# Recognition of a helical surface on TsaB by a minibinder

A tyrosine stands near the end of a helix in the target, offering an aromatic face, a hydroxyl group and backbone atoms to a partner. Along the same helix lie a glycine, a lysine, a phenylalanine, a serine and an arginine, so shallow nonpolar surface alternates with positive charge. The protein is TsaB, the dimerization subunit of the tRNA (adenosine(37)-N6)-threonylcarbamoyltransferase complex, from a Saprospiraceae bacterium.

Target sequence: MSFLNPQTTSQPPILAIETATEYCSMALCNKDGIWFSKEELKADPVRVLSGWLDRLAAEADLGIADLKAIAVSIGPGSFTGLRAGISFAKGLSYGLDIPILGISSLEGIALGMRMNNADFDYYLPMIDARREEVYMAVYDREGKILKRAFSHDFSLTGEIADLESGAKLALGGSGAAKTVTFLKNYESTLSEIVSHASFIGIIGKKRYETKIWDDRSTLAPDYIKEPNITTAKVKKYQT

Starting minibinder, 74 residues: DDDYVSRSEVDRFLKDLDFDKLDFDPSYEELVSEFLKAFKKFNGDDDGDPDDYKIPRSLFLRFVLFFFARFAQQ

Predicted complex (target, then binder):
Amino acid sequence: MSFLNPQTTSQPPILAIETATEYCSMALCNKDGIWFSKEELKADPVRVLSGWLDRLAAEADLGIADLKAIAVSIGPGSFTGLRAGISFAKGLSYGLDIPILGISSLEGIALGMRMNNADFDYYLPMIDARREEVYMAVYDREGKILKRAFSHDFSLTGEIADLESGAKLALGGSGAAKTVTFLKNYESTLSEIVSHASFIGIIGKKRYETKIWDDRSTLAPDYIKEPNITTAKVKKYQT
Amino acid sequence: DDDYVSRSEVDRFLKDLDFDKLDFDPSYEELVSEFLKAFKKFNGDDDGDPDDYKIPRSLFLRFVLFFFARFAQQ
């Protein structure tokens, strides 16, 4: 039972957007703290976002002017998808004069995995970066970030620095399935959790309540550094 | 007065859209041009500093919603 006093507290309506991967989604929290969502595999974000907003607002019995903040994925992921989602979110933030909150899709996946099953030592959200490479991060049992987002090429190594052998790992996100065969030193479990706007929204709501906002004029996709593959090529041309 | 969006904020938003990379229908350039004309008309014929120009948030919000709604019709 929720023990928030309903006479003294209503929940801020938050719009959340996830367009970093092929599984696009939008979620909306109403004044009772209930989340409504739309999602579609292989959606074209620029074509669906406006219609999803209209339908979600109607389902939540809200006007667009009721929104208190926009939470939006900053990736990592699809450049084109992220531009569409972030541009839509910025337009609403400017037009409504409300905060914008840039949230990592990796953080969203980690939250979703921990909400689904809290019995792991570490949570490894992974987004596909092609071939044997993923964008990933490492979260501990309490959801604290241990390794910020990085690119990892499993064709080079299956070891994750600073994780003890035999650790229980939850692997989730679009990049997770292809990594299982490389993680032989760990007790890994493949989760079905993928990035979703509802996870972005839950994190964004927390940031809104603690007043940790982004500068909407500079908010941009989180570009992960390339692996150090180019270092080997540079050594070949030491002239 | 936070009821307005500044010219620099509008320009930054339009630059972030990067129309060449979103595979836009040519009619979107016309929509942007019509919006910028409305922006200029709202500020009147005053010869003041162009950086002082601003537009009501409600007008900017309508532009954003109309802009993205055109994708939904395709």
């Amino acid at each position: 039972m929720s023990f928030l006093n309903p006479q003294t507290t209503s929940q801020p309506p938050i719009l959340a957007i996830e367009t970093a991967t092929e599984y696009c989604s939008m979620a909306l929290c109403n004044k009772d703290g209930i989340w409504f969502s739309k999602e579609e595999l292989k959606a074209d974000p620029v074509r669906v976002l406006s219609g999803w907003l209209d339908r979600l607002a109607a389902e939540a019995d809200l006007g667009i002017a009721d929104l208190k903040a926009i939470a939006v994925s900053i990736g990592p992921g699809s450049f084109t998808g992220l531009r569409a989602g972030i541009s839509f979110a910025k337009g609403l933030s400017y037009g409504l004069d409300i905060p914008i909150l840039g949230i990592s899709s990796l953080e969203g996946i980690a939250l979703g995995m921990r909400m689904n099953n809290a019995d792991f030592d570490y949570y490894l959200p992974m987004i596909d970066a092609r071939r044997e490479e993923v964008y990933m991060a490492v979260y501990d049992r309490e959801g604290k970030i241990l390794k910020r987002a990085f690119s990892h090429d499993f064709s080079l190594t299956g070891e994750i620095a600073d994780l003890e052998s035999g650790a229980k790992l939850a692997l989730g996100g679009s990049g997770a399935a292809k990594t299982v065969t490389f993680l032989k030193n760990y007790e890994s479990t493949l989760s079905e959790i993928v990035s979703h706007a509802s996870f972005i929204g839950i994190i964004g709501k927390k940031r809104y309540e603690t007043k940790i906002w982004d500068d909407r004029s500079t908010l941009a996709p989180d570009y992960i550094k390339e692996p150090n593959i180019t270092t080997a090529k540079v050594k070949k041309y030491q002239t | 007065d936070d009821d307005y969006v500044s010219r620099s904020e509008v320009d930054r938003f339009l630059k972030d859209l990067d129309f060449d990379k979103l595979d836009f229908d040519p009619s979107y350039e016309e929509l942007v041009s019509e919006f910028l004309k409305a922006f200029k008309k709202f500020n009147g014929d005053d010869d003041g500093d162009p950086d002082d120009y601003k537009i009501p948030r409600s007008l900017f919000l309508r532009f954003v919603l109309f802009f993205f709604a055109r994708f939904a019709q395709q």

All structures and binding effects described here are computational predictions, with no experimental measurement behind them.

The tyrosine is target Y94. In the starting model, the binder lays its first and third helices against the stretch from R83 to D97, assisted by the loop after helix 1. Each step mutates the binder and is compared with the reference, the best design up to that point.

## 1. F13L/L61Q/L65V

The combination F13L/L61Q/L65V is strongly disfavored by the calculation, and the variant has no reliable bound arrangement.

In the reference, binder F13 on helix 1 rests against target K90 and G91. On helix 3, L61 covers target G95 and L96, while L65 reaches target I64. Glycine has no side chain, so a partner must supply the bulk that fills the space above it. These mutations shrink two nonpolar side chains and make another polar, which plausibly loosens the fit, although their separate effects are unknown. The starting design remains the reference.

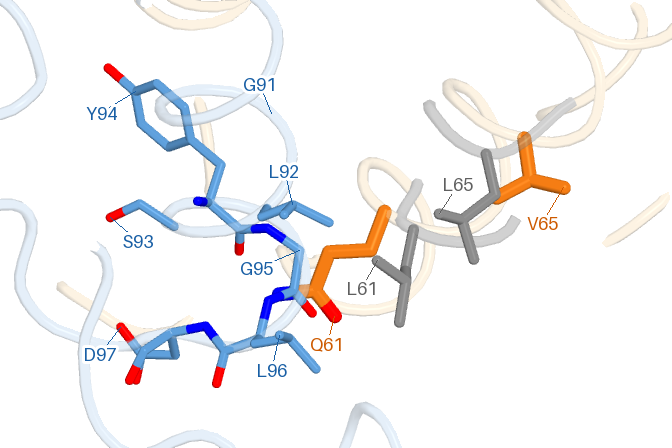
L61Q and L65V near target G91, L92, G95 and L96, overlaid on the reference pose, with old side chains gray, new ones orange and target residues blue. Dashes in these pictures mark polar contacts in a single prediction; a bond that most other predictions lack is treated as absent in the text.

## 2. D16A/L17M/F60K

The calculation heavily disfavors D16A/L17M/F60K, leaving the binder's position uncertain.

Binder D16, on helix 1, forms a salt bridge with target K90 and a hydrogen bond involving backbone with R83. L17 in the following loop lies against target S87, and F60 on helix 3 against Y94. Alanine removes the negative charge, methionine makes the loop contact more flexible, and lysine replaces an aromatic partner of Y94 with a cation near an already basic surface. Any of these could contribute, and none is kept.

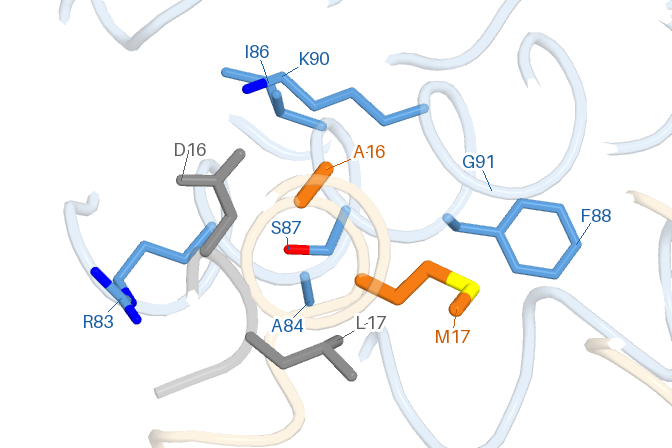
L17M and D16A, overlaid on the reference pose, beside target R83, S87 and K90.

## 3. E29L

E29L is essentially neutral in the calculation.

The position is on binder helix 2, where neither glutamate nor leucine makes a lasting contact with the target. Elsewhere, binder V5 now meets target Y94 and F60 meets G91, but these additions bring no clear advantage. The reference stands.

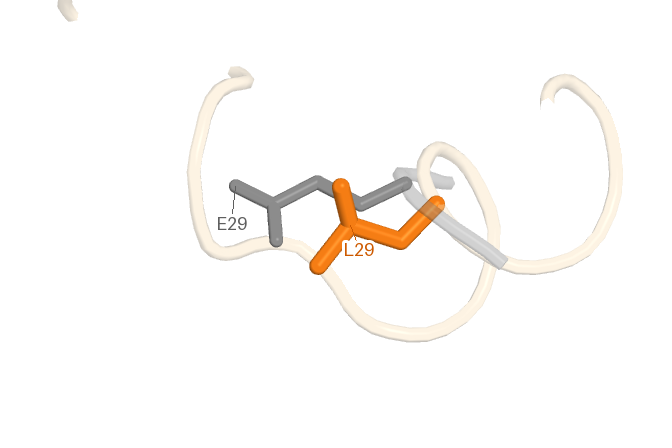
The E29L site, with no target residue close enough to be drawn.

## 4. F68L

On its own, F68L is sharply disfavored by the calculation, and no dependable complex emerges.

Binder F68 projects from helix 3 onto target S87 and F88. Leucine is also hydrophobic, but it is shorter and lacks a flat ring. Because nothing else changes, the loss can be assigned to this position. The likely explanation is that the patch needs the reach and shape of phenylalanine, and nonpolar character alone is insufficient. F68 stays.

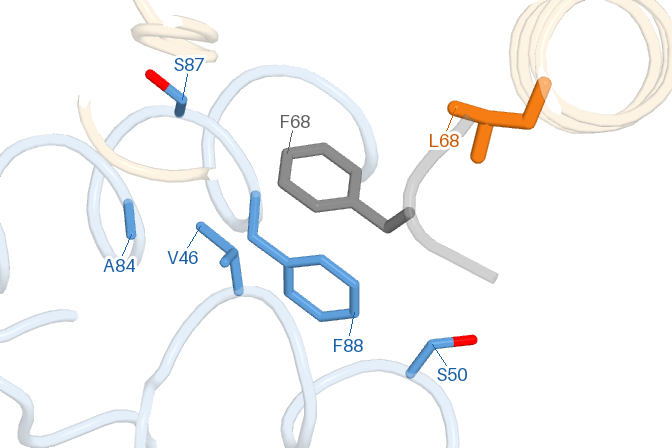
F68L, overlaid on the reference pose, with target V46, A84, S87 and F88.

## 5. R7K

The calculation is indifferent to R7K.

This helix 1 position of the binder has no persistent target contact with either side chain. Exchanging one positive residue for another away from the interface would be expected to matter little, and the arginine is retained.

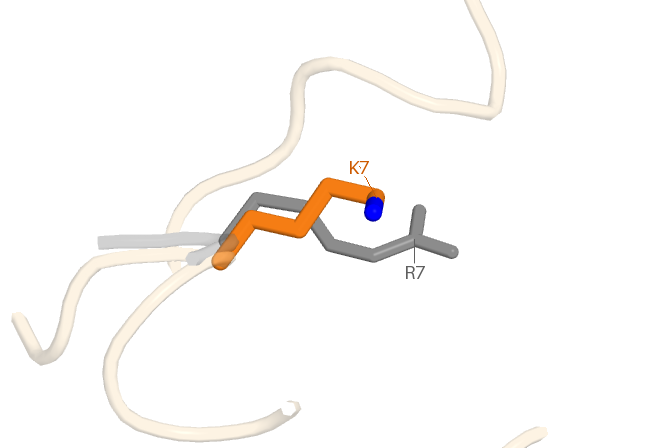
R7K, shown without target residues because none lies near enough.

## 6. R12Q/L65I/F68E

R12Q/L65I/F68E is disfavored by a wide margin, and the calculation cannot place the variant with confidence.

In the reference, binder R12 on helix 1 leans on target S217, L65 touches I64, and F68 covers S87 and F88. Glutamine removes a charge, and isoleucine moves a branch closer to the helix backbone. Glutamate puts a carboxylate, which is costly to strip of water, where the aromatic ring sat. Given step 4, losing F68 could be enough to explain the result, so little can be concluded about the other mutations. The set is discarded.

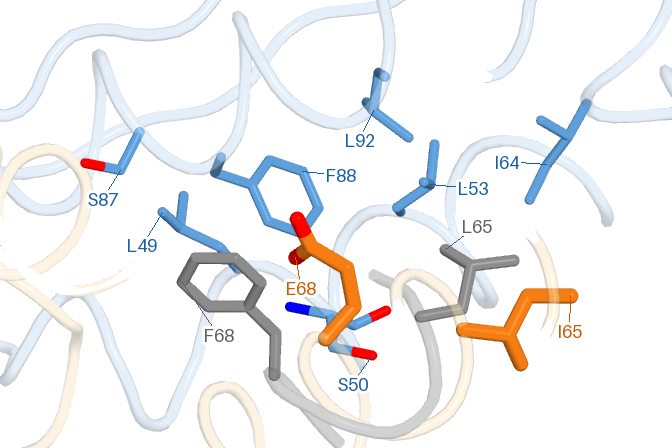
F68E and L65I, overlaid on the reference pose, near target I64, S87, F88 and L92.

## 7. D18H/R57K

With D18H/R57K, the variant is strongly disfavored by the calculation and has no trustworthy binding mode.

Binder D18, in the loop, makes a salt bridge with target R83. R57, on helix 3, hydrogen-bonds to the backbone of target Y94, lies along G95 and pairs with D97, though it also sits near the like charge of R216. Histidine gives up the negative charge. Lysine keeps the positive one but lacks arginine's broad, planar array of hydrogen-bond donors. Polar anchors at both ends of the target helix are thus altered together, and either change may be responsible. Neither is adopted.

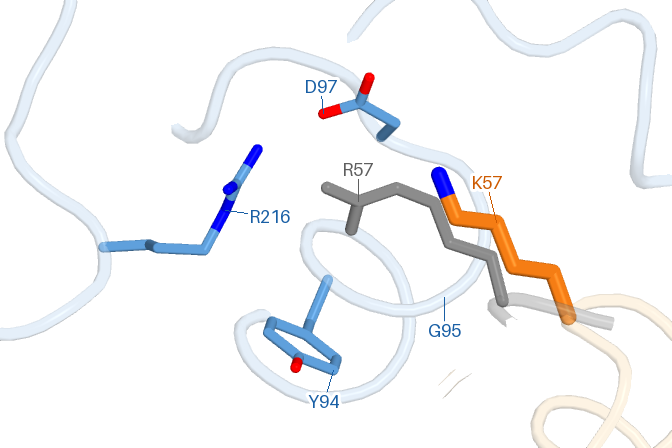
R57K beside target Y94, G95, D97 and R216.

## 8. F13W/F71L

The pair F13W/F71L is favored by the calculation.

Binder W13 preserves the contacts of phenylalanine with target K90 and G91 and adds a hydrogen bond to the backbone of S87. Tryptophan suits such a place, since its broad ring can cover the glycine while its indole NH can donate to a carbonyl. Near the end of helix 3, L71 still touches target V46 but loses the backbone hydrogen bond that F71 made with R47. Binder A72 now meets R47, and L22 meets T80.

The new hydrogen bond is an attractive explanation, but the mutations are not tested separately. Both enter the reference.

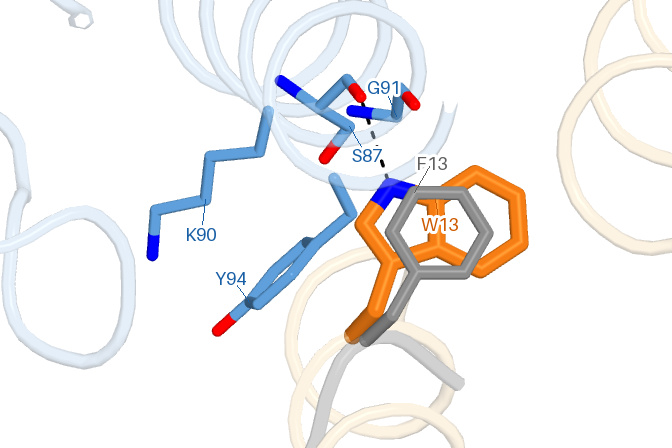
F13W with target S87, K90, G91 and Y94.

## 9. R12D/K21D/E29L

The calculation favors R12D/K21D/E29L over the updated reference.

Where binder R12 only leaned on target S217, D12 keeps that contact, forms a salt bridge with K90 and hydrogen-bonds to Y94. In the loop, K21 lay against target F79, whereas D21 only grazes F79 and T80. L29 brushes Y237 near the target's C terminus. Binder L14 also gains contact with Y237 and D20 pairs with K236, while K15 comes close to the like charge of K90.

Two charge reversals make the binder more acidic opposite a basic surface, a plausible source of the gain. E29L was neutral in step 3, which points toward the aspartates without distinguishing between them. All three mutations are carried forward.

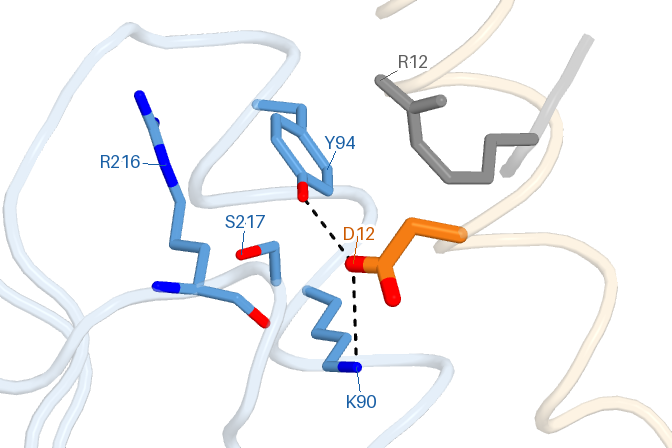
R12D among target K90, Y94, R216 and S217.

## 10. F19P

F19P, introduced alone, is favored by the calculation.

Binder F19, in the loop after helix 1, rested on target Y237, while proline has no regular target contact. The salt bridge between binder D20 and target K236 also disappears, as does the contact of binder L36 with Y237. These losses do not explain the improvement. Proline restricts the backbone and may hold the loop in a useful shape, but that is an inference. The contacts with the target's tail appear dispensable, and P19 joins the reference.

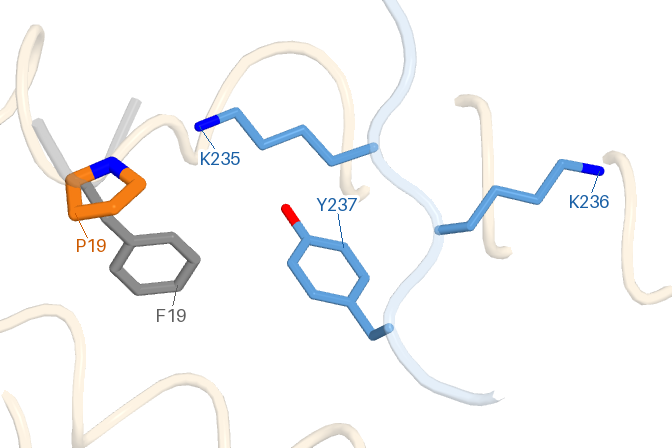
F19P near target K235, K236 and Y237.

## 11. K15T/L22M

K15T/L22M is neither favored nor disfavored to any clear degree.

Threonine on binder helix 1 removes the positive charge near target K90 and just reaches R83. In the loop, L22 contacts target V46 and A84, whereas M22 leaves V46 and spreads over R83, A84 and S87. Binder E9 gains a salt bridge with target R216, and D16 settles against K90. The interface is rearranged without a net predicted benefit, so the reference is unchanged.

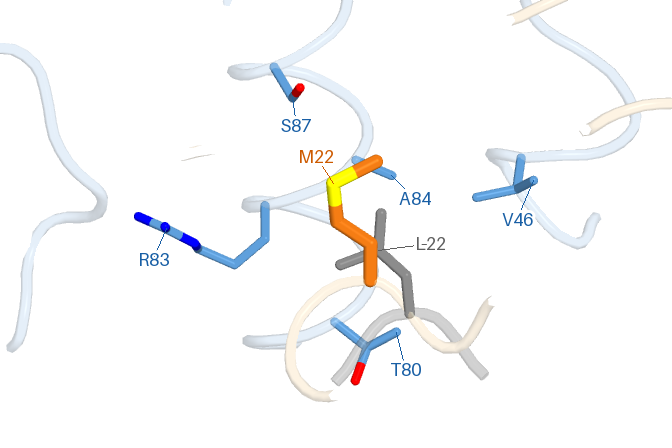
L22M with target V46, T80, R83, A84 and S87.

## 12. K15T/F24W

The calculation disfavors K15T/F24W.

Binder T15 again trades proximity to target K90 for a marginal contact with R83. Loop position 24 stays clear of the target as either phenylalanine or tryptophan, so the contacts offer no explanation. Since K15T was tolerated in step 11, the larger ring may be disturbing the binder's own packing, though this is not tested alone. Both mutations are dropped.

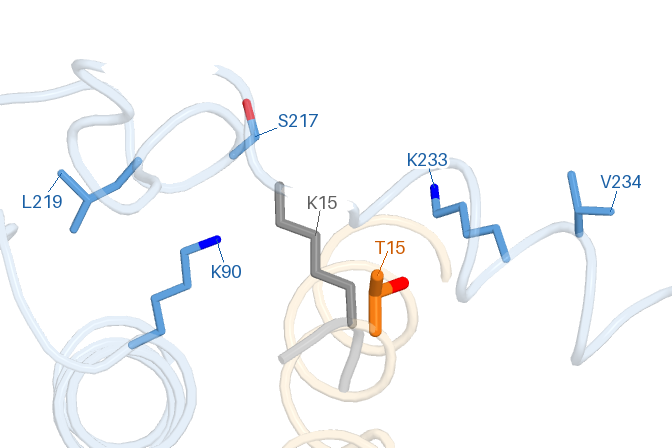
K15T near target K90, S217, L219, K233 and V234.

## 13. K15T/D16M/K37R

For K15T/D16M/K37R, the calculation shows no appreciable preference.

Binder T15 now makes a hydrogen bond involving backbone with target R83. D16, which in this reference lies against R83 and S87, becomes a methionine that keeps R83 and extends to I86, A220 and P221. Position 37 on helix 2 remains out of contact. The broader nonpolar coverage yields no evident gain, and the reference is kept.

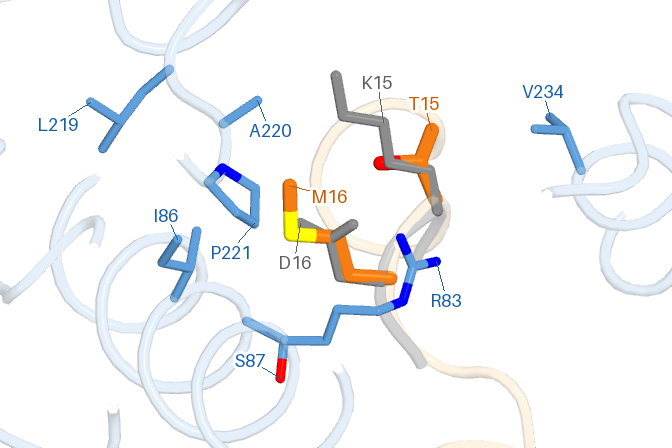
D16M and K15T with target R83, I86, S87, A220 and P221.

## 14. W13E/F68H/A72Y

W13E/F68H/A72Y is severely disfavored by the calculation, which finds no convincing docked arrangement.

Glutamate removes the ring that binder W13 lays over target S87, K90 and G91, along with its hydrogen-bond donor. Histidine offers a smaller, more polar ring than F68 to S87 and F88. Tyrosine adds considerable bulk where A72 sits close to target R47. The result is consistent with a need for large aromatic residues at positions 13 and 68, although it cannot be divided among the mutations. None is retained.

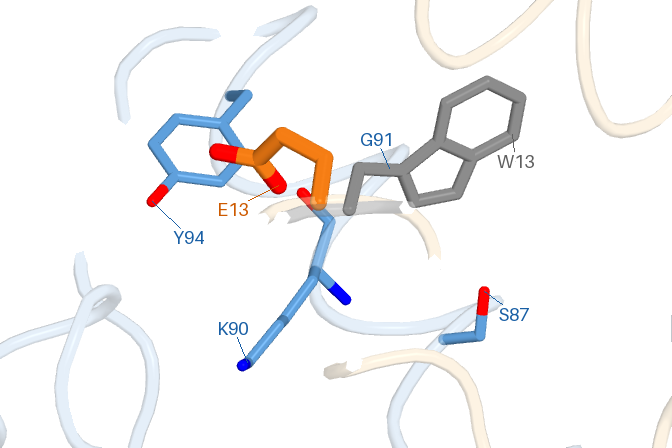
W13E, overlaid on the reference pose, facing target S87, K90, G91 and Y94.

## 15. D16M

By itself, D16M leaves the calculated preference about level.

As in step 13, binder M16 touches target R83, I86, A220 and P221 in place of the aspartate's contacts with R83 and S87. Meanwhile binder L65 loses touch with target I64. In this background the position evidently accepts either a short acid or a long nonpolar chain, and D16 remains.

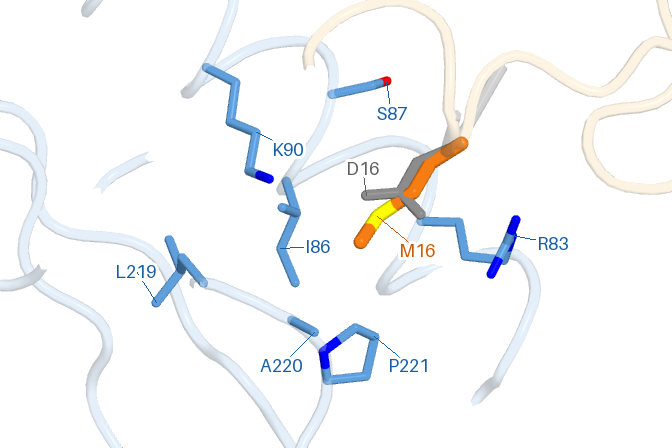
D16M beside target R83, I86, S87, A220 and P221.

## 16. D20E/A69R

The calculation treats D20E/A69R as roughly equivalent to the reference.

Binder loop position 20 has no stable target contact with either acid. On helix 3, A69 only skims target S50, while the longer R69 forms a salt bridge with D54. An ion pair at the edge of an interface competes with water and restrains a flexible side chain, which may explain why it adds so little. The pair is not adopted.

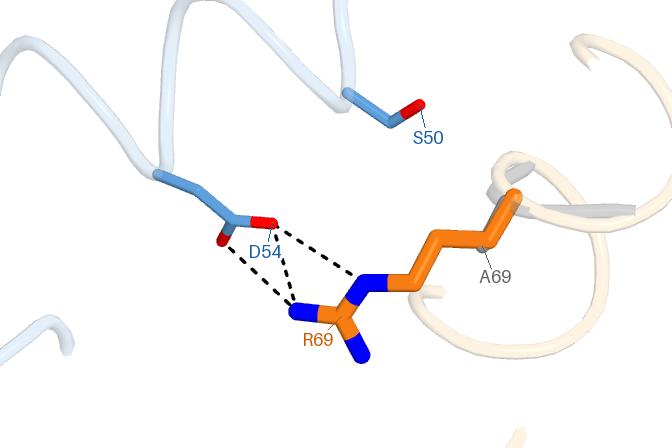
A69R with target S50 and D54.

## The resulting design

The best design overall is the reference established in step 10, carrying R12D/F13W/F19P/K21D/E29L/F71L. The calculation strongly favors it over the start and predicts its interface with confidence.

Final sequence: DDDYVSRSEVDDWLKDLDPDDLDFDPSYLELVSEFLKAFKKFNGDDDGDPDDYKIPRSLFLRFVLFFFARLAQQ

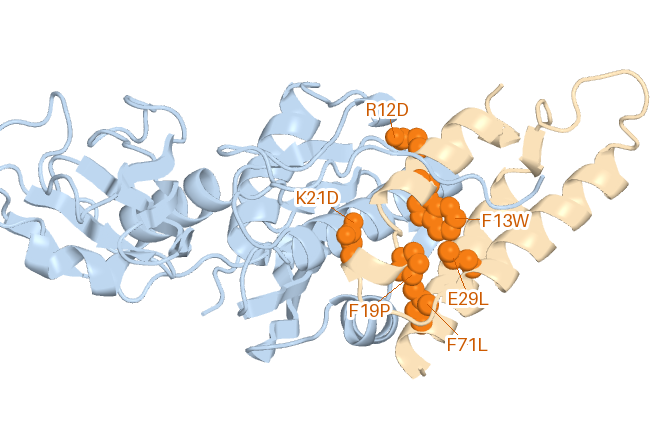
The final complex, with the target pale blue, the binder pale orange and side chains that differ from the start as orange spheres.

## What the target asks of a binder

The predictions favor large aromatic side chains over the middle of the target helix. Binder F68, against target S87 and F88, has the most direct support, since even leucine is a poor substitute. W13 covers K90 and G91 while hydrogen-bonding to the backbone of S87, though its advantage is seen only together with L71. Nonpolar residues on helix 3 complete the modelled surface: F60 on target Y94, L61 on G95 and L96, V64 on G91, L65 on I64, and L71 on V46.

Around this core, the predictions favor complementary polar groups. Binder D12 engages target K90 and Y94, and in the final model D21 pairs with R83 and hydrogen-bonds to T80. R57 meets the backbone of Y94 at the helix end. These assignments rest on modelled contacts and combined mutations, whereas proline at loop position 19 is favored on its own.

The changes to avoid, by these predictions, are smaller or more polar residues in the aromatic and aliphatic core, and the joint replacement of D18 and R57. Extra contacts at positions 16, 22 and 69 bring no clear predicted gain in the combinations tried, and contact with the target's C-terminal tail does not appear necessary.